Interviewer: The target is N-acetyl-S-hydroxy-L-cysteine reductase from Bacillales: MSDVVNIVVWSKKGCSYCEEVKNYLNEKGFPFQNIDVSEKEKLRDILQVKYGVRHVPVVEIGRGNQYQGITEIGIEHLDLALANHAQIKEAKR

The starting nanobody, numbered sequentially like the target, is: EVQLVESGGGVVQPGRSLRLSCAASGFTISDDEMHWVRQAPGKGLEWIGNIYSDGGTMYNPSLKSLVTISRDDSTNTLYLQMNSLRAEDTAIYYCARISDEMDSDEPVDFSWGKGTLVTVSS

Structure prediction before any mutation:
């Protein structure tokens, strides 16, 4: 039985905080998919409508119909979201 | 070669429903995050929603009660169901594959279909 959350990282070339996020996820052993928005106005338009921001990184975490987007700067926000999804998974037997 | 072909557009009356299809080839749609977007004449791109690799969905809050995204993995086809169509839903509708890992042979990119035109005549 796999209880692994899906993680999607929206990032761009030359973004040091984006690399911090990816390094953190790698260190914690969380696989993720990367969406590179470099020079893609259409992708930034999606972020704007979906999350109200045009900046990256944006990290999507979830499973099934319980996805959330983390737009705040700071690994603490990512860490809290990962812990919350682990708690939801554990409450479900 | 990656291809996305939208279909099912046309002229419809307000209040009707319409289902659009997006036939994918060259990749497995359940491996990627797939999106529906649209562009009305003279306007910018509007995001409709997405389906994640595990089948979960998110929608533009302004459209959430009117649209449903689904896919059929056996036919590698993405669908957009639209209900209660209004004149402002007139647009070219695109399905989109967002994005490969950096190890793709193609530039890391937003792959589009050709679009399918929906005209809601009122």
């Amino acid at each position: 039985m796999s209880d692994v959350v899906n993680i999607v990282v929206w990032s761009k070339k030359g973004c040091s905080y984006c690399e911090e996020v990816k390094n953190y996820l790698n260190e914690k052993g969380f696989p993720f998919q990367n969406i590179d928005v470099s020079e893609k106005e259409k992708l930034r338009d999606i972020l704007q409508v979906k999350y109200g921001v045009r900046h990256v990184p944006v990290v999507e975490i979830g499973r099934g119909n319980q996805y959330q987007g983390i737009t705040e700067i700071g690994i603490e926000h990512l860490d809290l979201a990962l812990a919350n999804h682990a708690q939801i998974k554990e409450a479900k037997r | 070669e990656v291809q996305l072909v939208e279909s099912g557009g046309g002229v419809v009356q307000p209040g009707r429903s319409l289902r659009l299809s997006c036939a994918a080839s060259g990749f497995t749609i359940s491996d990627d995050e797939m999106h529906w977007v649209r562009q009305a004449p003279g306007k910018g791109l509007e995001w409709i929603g997405n389906i994640y690799s595990d089948g979960g969905t998110m929608y533009n809050p302004s459209l959430k009660s009117l649209v449903t995204i689904s896919r059929d993995d056996s036919t590698n086809t993405l669908y957009l169901q639209m209900n209660s169509l209004r004149a402002e839903d007139t647009a070219i509708y695109y399905c989109a594959r967002i994005s490969d890992e950096m190890d793709s042979d193609e530039p890391v990119d937003f792959s589009w279909g050709k679009g399918t035109l929906v005209t809601v005549s009122s």

All structures here are computer models, and all binding outcomes are predictions drawn from them, not measurements.

What happens with the binder's Glu101 to Gln, in CDR3?

Designer: Predicted affinity is essentially unchanged, so the starting design remains the incumbent. Glutamate hydrogen-bonds to the backbone of target Asn34, while glutamine only grazes that residue, suggesting the bond contributes little.

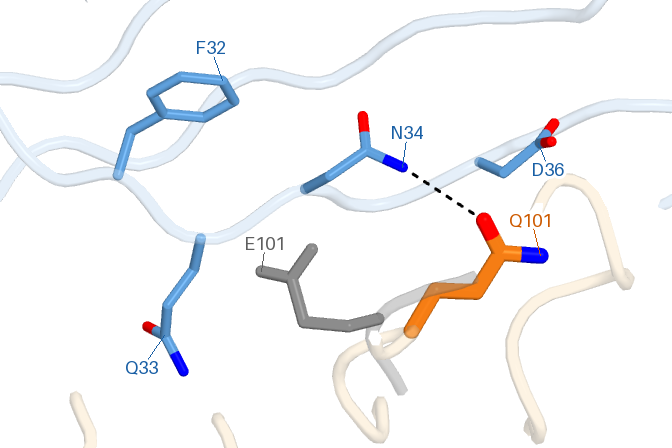
Glu101 to Gln near target Gln33, Asn34 and Asp36, with the old side chain gray, the new one orange and target residues blue. Throughout, dashed lines are the polar contacts of just the one model drawn; the description keeps to bonds found in a majority of the models.

Interviewer: And Glu33 to Lys in CDR1, with Ile98 to Pro in CDR3?

Designer: That variant is predicted to bind worse, with no reliable pose. Lysine could relieve repulsion from target Glu60, but proline may spoil Ile98's packing against target Ile35 and Leu43. Their effects cannot be separated.

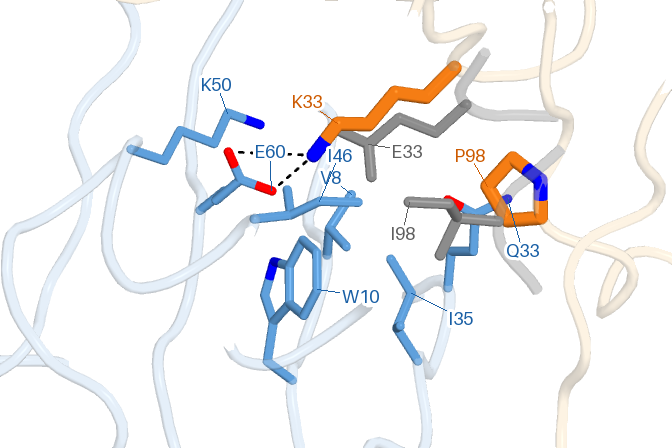
Glu33 to Lys and Ile98 to Pro, near target Ile35, Lys50 and Glu60.

Interviewer: What about Tyr52 to Phe, in CDR2?

Designer: It ties in silico and is not kept. Phenylalanine loses the hydrogen bonds to target Lys50 and Glu60 but still rests against target Glu60 and Tyr67, so the hydroxyl appears dispensable.

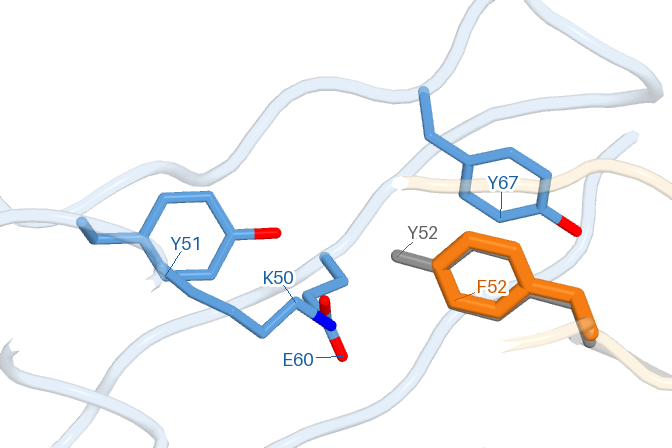
Tyr52 to Phe beside target Lys50, Glu60 and Tyr67.

Interviewer: Tyr52 to Glu with Asp54 to Gln, both in CDR2?

Designer: Predicted affinity is far lower, and the binder's placement is uncertain. A negative charge replaces the ring beside target Glu60, plausibly causing repulsion. Asp54's hydrogen bonds to target Gly64 and Tyr67 are also at risk.

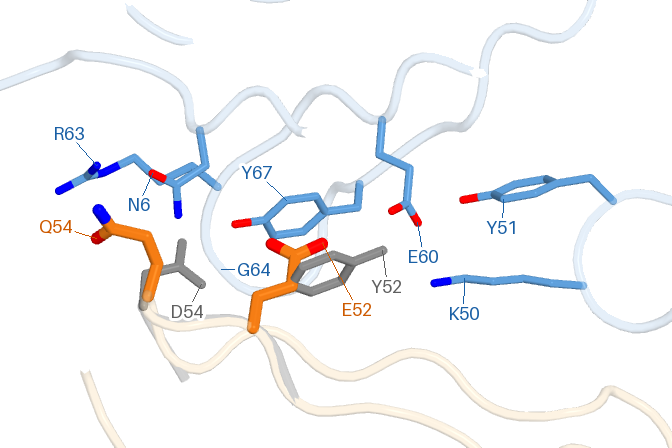
Tyr52 to Glu and Asp54 to Gln, laid onto the earlier pose, near target Glu60, Gly64 and Tyr67.

Interviewer: How does Tyr52 to Met fare with Glu101 to His?

Designer: It underperforms in silico and yields no dependable pose. Methionine is hydrophobic but flexible, and may replace a flat ring poorly, though histidine could share the blame.

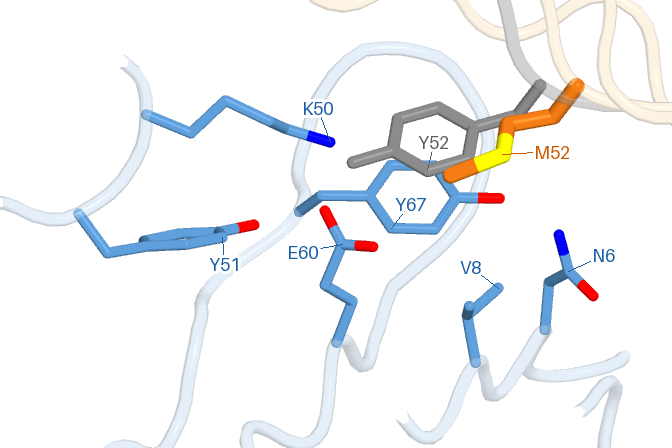
Tyr52 to Met near target Val8, Glu60 and Tyr67.

Interviewer: And Tyr52 to Lys with Glu101 to Ser?

Designer: This is expected to be a much weaker binder, with contacts too uncertain to read. Lysine might pair with target Glu60, but it gives up the ring and brings positive charge near target Lys50. Serine's part is unresolved.

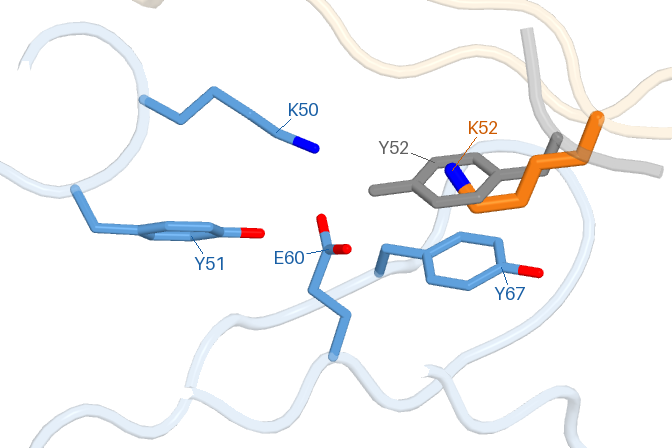
Tyr52 to Lys beside target Lys50, Glu60 and Tyr67.

Interviewer: What does Asp100 to Val do in CDR3?

Designer: It is predicted to bind better and becomes the incumbent. Aspartate hardly reaches target Asn34, whereas valine nestles against target Gln33 and Ile35, a spot that seems to suit a compact nonpolar group. Elsewhere, binder Ser53 gains a hydrogen bond to target Gln33, and binder Thr57 replaces Asp54 in bonding to the backbone of target Gly64.

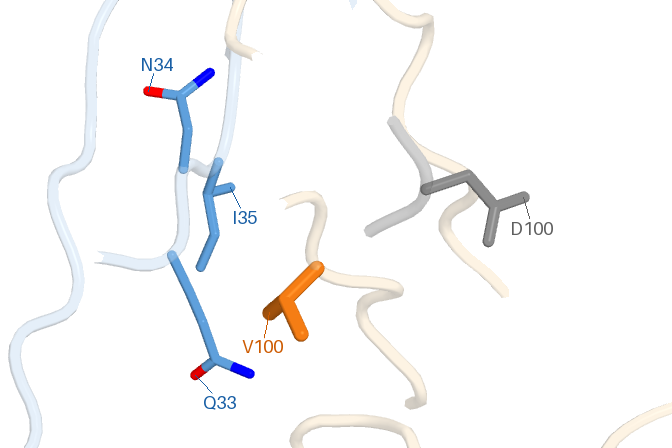
Asp100 to Val near target Gln33, Asn34 and Ile35, with the old binder laid onto the new pose.

Interviewer: With Val100 in place, what about Tyr52 to Ala?

Designer: Predicted affinity is much lower, and no trustworthy pose emerges. Alanine removes the ring lying against target Val8, Glu60 and Tyr67. Since phenylalanine is tolerated, this single substitution points to the ring's packing as the important feature.

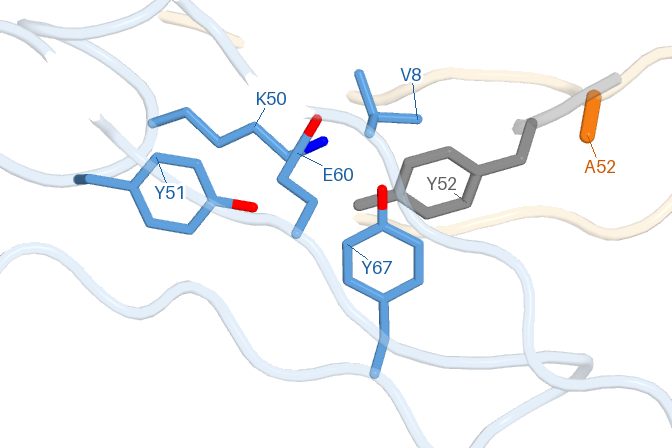
Tyr52 to Ala near target Val8, Glu60 and Tyr67.

Interviewer: And Glu101 to Tyr?

Designer: It outperforms the incumbent in silico and is carried forward. Either residue makes the same backbone hydrogen bond with target Asn34, so local contacts do not explain the gain. The loop may settle differently: binder Asp103 now pairs with the backbone of target Phe32, and binder Asp105 forms a salt bridge with target Lys22.

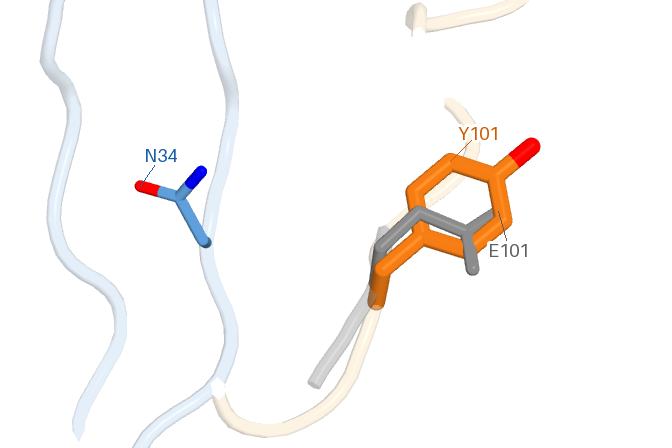
Glu101 to Tyr beside target Asn34.

Interviewer: What about Tyr52 to Pro with Tyr101 to Pro?

Designer: The pair is predicted to bind far worse and cannot be placed reliably. The ring at 52 is gone, and proline, which lacks an amide hydrogen, could disrupt position 101's backbone pairing with target Asn34.

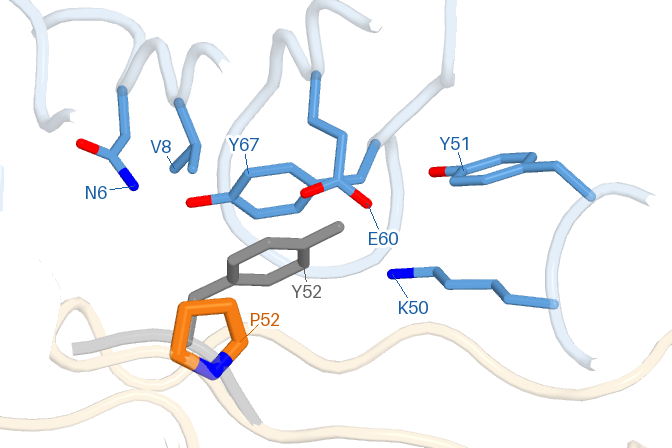
Tyr52 to Pro, laid onto the earlier pose, near target Val8, Glu60 and Tyr67.

Interviewer: Gly56 to Ala in CDR2, with Ser104 to Asp in CDR3?

Designer: A weaker binder is expected. Alanine adds packing against target Asn65 and Tyr67, but binder Thr57 loses its backbone bond to target Gly64. Asp104 forms a salt bridge with target Lys22 while approaching the like-charged target Glu19. Either trade could be unfavorable.

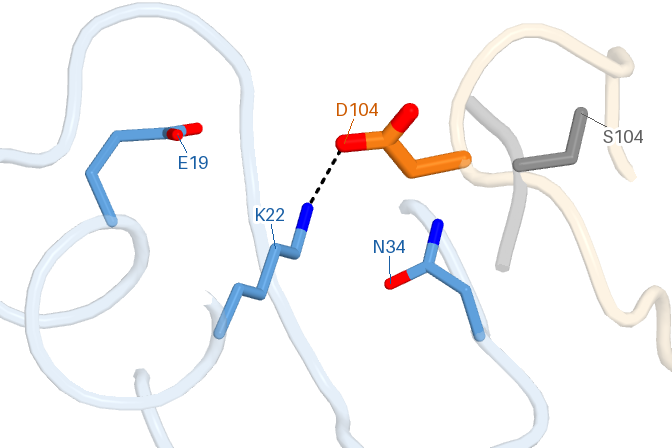
Ser104 to Asp near target Glu19, Lys22 and Asn34.

Interviewer: Ser53 to Asn in CDR2, with Val108 to Thr in CDR3?

Designer: Predicted affinity is higher, and both are kept. Asparagine preserves the hydrogen bond to target Gln33. Threonine, shaped like valine but polar, still touches target Asp36 and Leu43 and adds a hydrogen bond to that aspartate's backbone. This may help, though neither substitution is isolated. The backbone pairing with target Phe32 and the salt bridge to target Lys22 drop out.

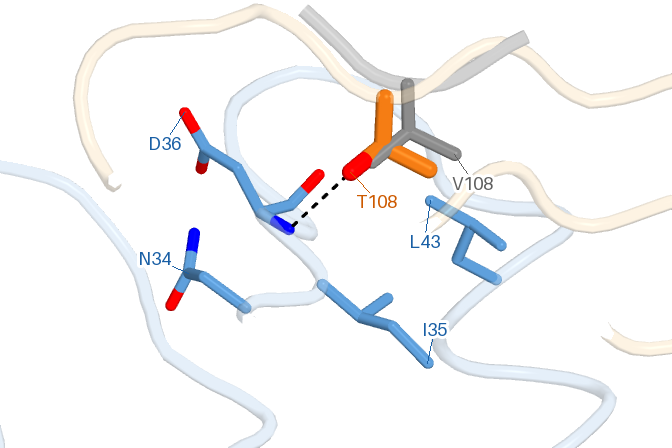
Val108 to Thr near target Ile35, Asp36 and Leu43.

Interviewer: Staying in CDR3, what about Thr108 to Ser with Phe110 to Leu?

Designer: This is expected to be a stronger binder and becomes the incumbent. Serine keeps the hydrogen bond to target Asp36, adds backbone pairing with it and touches target Ile35. Leucine covers target Lys42, Leu43 and Ile46, as phenylalanine does. Together, the smaller side chains may seat the loop better: binder Asp105 regains its salt bridge, and binder Pro107 meets target Glu39.

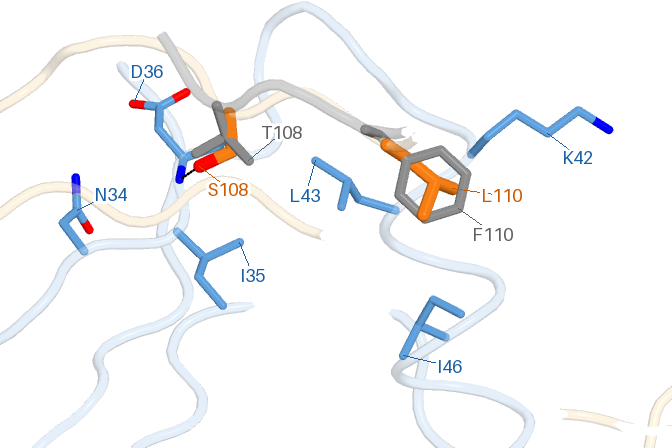
Thr108 to Ser and Phe110 to Leu, near target Asp36, Lys42, Leu43 and Ile46.

Interviewer: And Asn50 to Glu in CDR2, with Ser108 to Leu?

Designer: It underperforms badly in silico, leaving the pose unresolved. Asn50 hydrogen-bonds to target Lys50, and glutamate's charge might seem to suit that partner. Leucine, however, lacks a hydroxyl and may crowd target Asp36. Either substitution could be responsible.

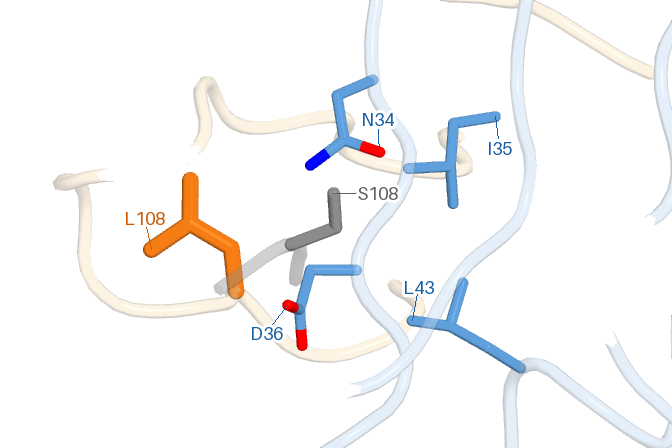
Ser108 to Leu, laid onto the earlier pose, near target Ile35, Asp36 and Leu43.

Interviewer: What about the binder's His35 to Met, in CDR1?

Designer: It is predicted to bind worse. Methionine packs against target Ile46, which histidine only brushes, but binder Met58 loses contact with target Lys50, and binder Met102 with target Phe32. Other contacts appear, including a salt bridge from binder Glu33 to target Lys50, so the cause is unclear.

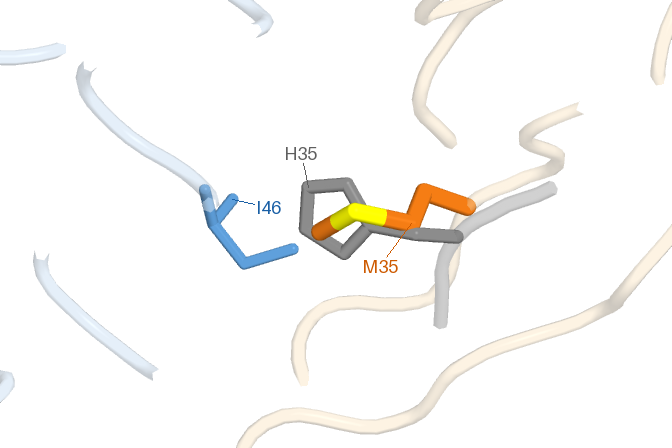
His35 to Met beside target Ile46.

Interviewer: Tyr52 to Phe again, now with Asp105 to Ser in CDR3?

Designer: Predicted affinity stays about level, and the incumbent stands. The ring retains its packing, while serine gives up the salt bridge to target Lys22 and the hydrogen bond to target Lys13. Those seem dispensable, although new contacts with target Asn34 may compensate.

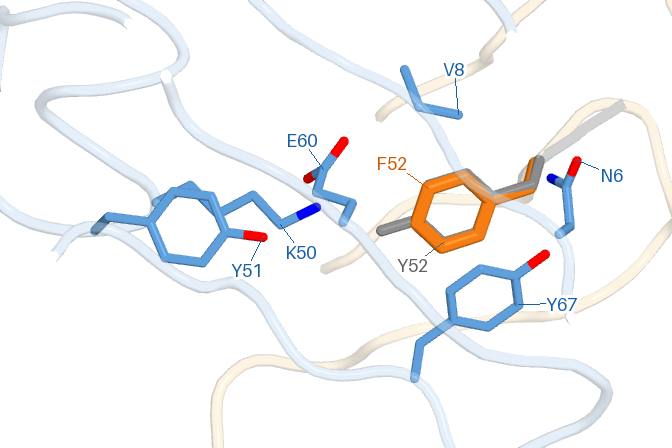
Tyr52 to Phe near target Val8, Glu60 and Tyr67.

Interviewer: And Asn53 to Tyr with Tyr101 to Glu?

Designer: That variant is predicted to bind much worse. Tyr53 exchanges the hydrogen bond to target Gln33 for packing against target Asn6 and Gln33. Glu101 keeps its backbone bond to target Asn34 but reverses an earlier favorable substitution, so both changes may contribute.

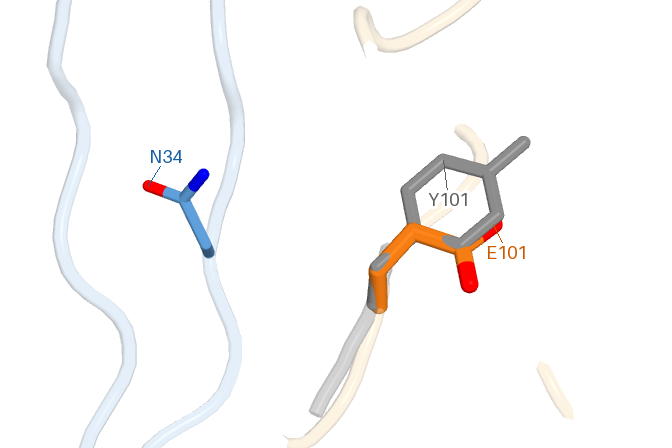
Tyr101 to Glu beside target Asn34.

Interviewer: What does Ile98 to Met do?

Designer: Predicted affinity is lower. Methionine still reaches target Trp10, Leu43 and Ile46 but loses target Ile35. Isoleucine's branched shape probably fills this hydrophobic patch better.

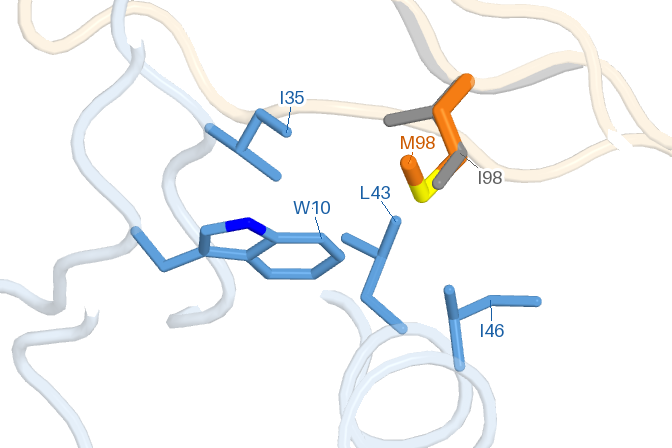
Ile98 to Met among target Trp10, Ile35, Leu43 and Ile46.

Interviewer: Which design comes out best overall?

Designer: The incumbent carrying Ser53 to Asn, Asp100 to Val, Glu101 to Tyr, Val108 to Ser and Phe110 to Leu. It is predicted to bind far better than the start, with a confidently modeled interface. Its sequence is: EVQLVESGGGVVQPGRSLRLSCAASGFTISDDEMHWVRQAPGKGLEWIGNIYNDGGTMYNPSLKSLVTISRDDSTNTLYLQMNSLRAEDTAIYYCARISVYMDSDEPSDLSWGKGTLVTVSS

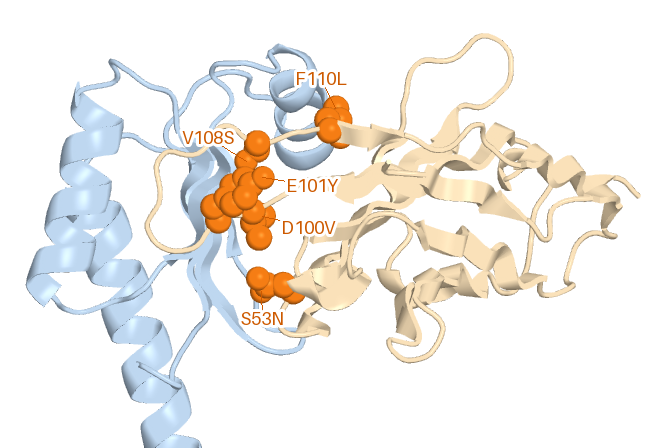
The whole final complex, with the target pale blue, the binder pale orange and side chains that differ from the start as orange spheres.

Interviewer: So what does this target want from a binder?

Designer: The predictions favor an aromatic ring at binder position 52, tyrosine or phenylalanine, against target Val8, Glu60 and Tyr67. In CDR3, they favor branched hydrophobic residues around target Ile35, with isoleucine at 98 and valine at 100, and tyrosine over glutamate at 101. That loop's backbone pairs with the target strand at Phe32, Asn34 and Asp36.

On the less certain evidence of paired substitutions, they also favor asparagine at binder positions 50 and 53 for hydrogen bonding, a small hydroxyl-bearing residue at 108, and leucine at 110 against the target helix. They disfavor removing the ring at 52 and placing methionine at 35 or 98. Proline at 98 or 101, bulk at 53 or 108, and extra negative charge near target Glu19 or Glu60 are probably also best avoided.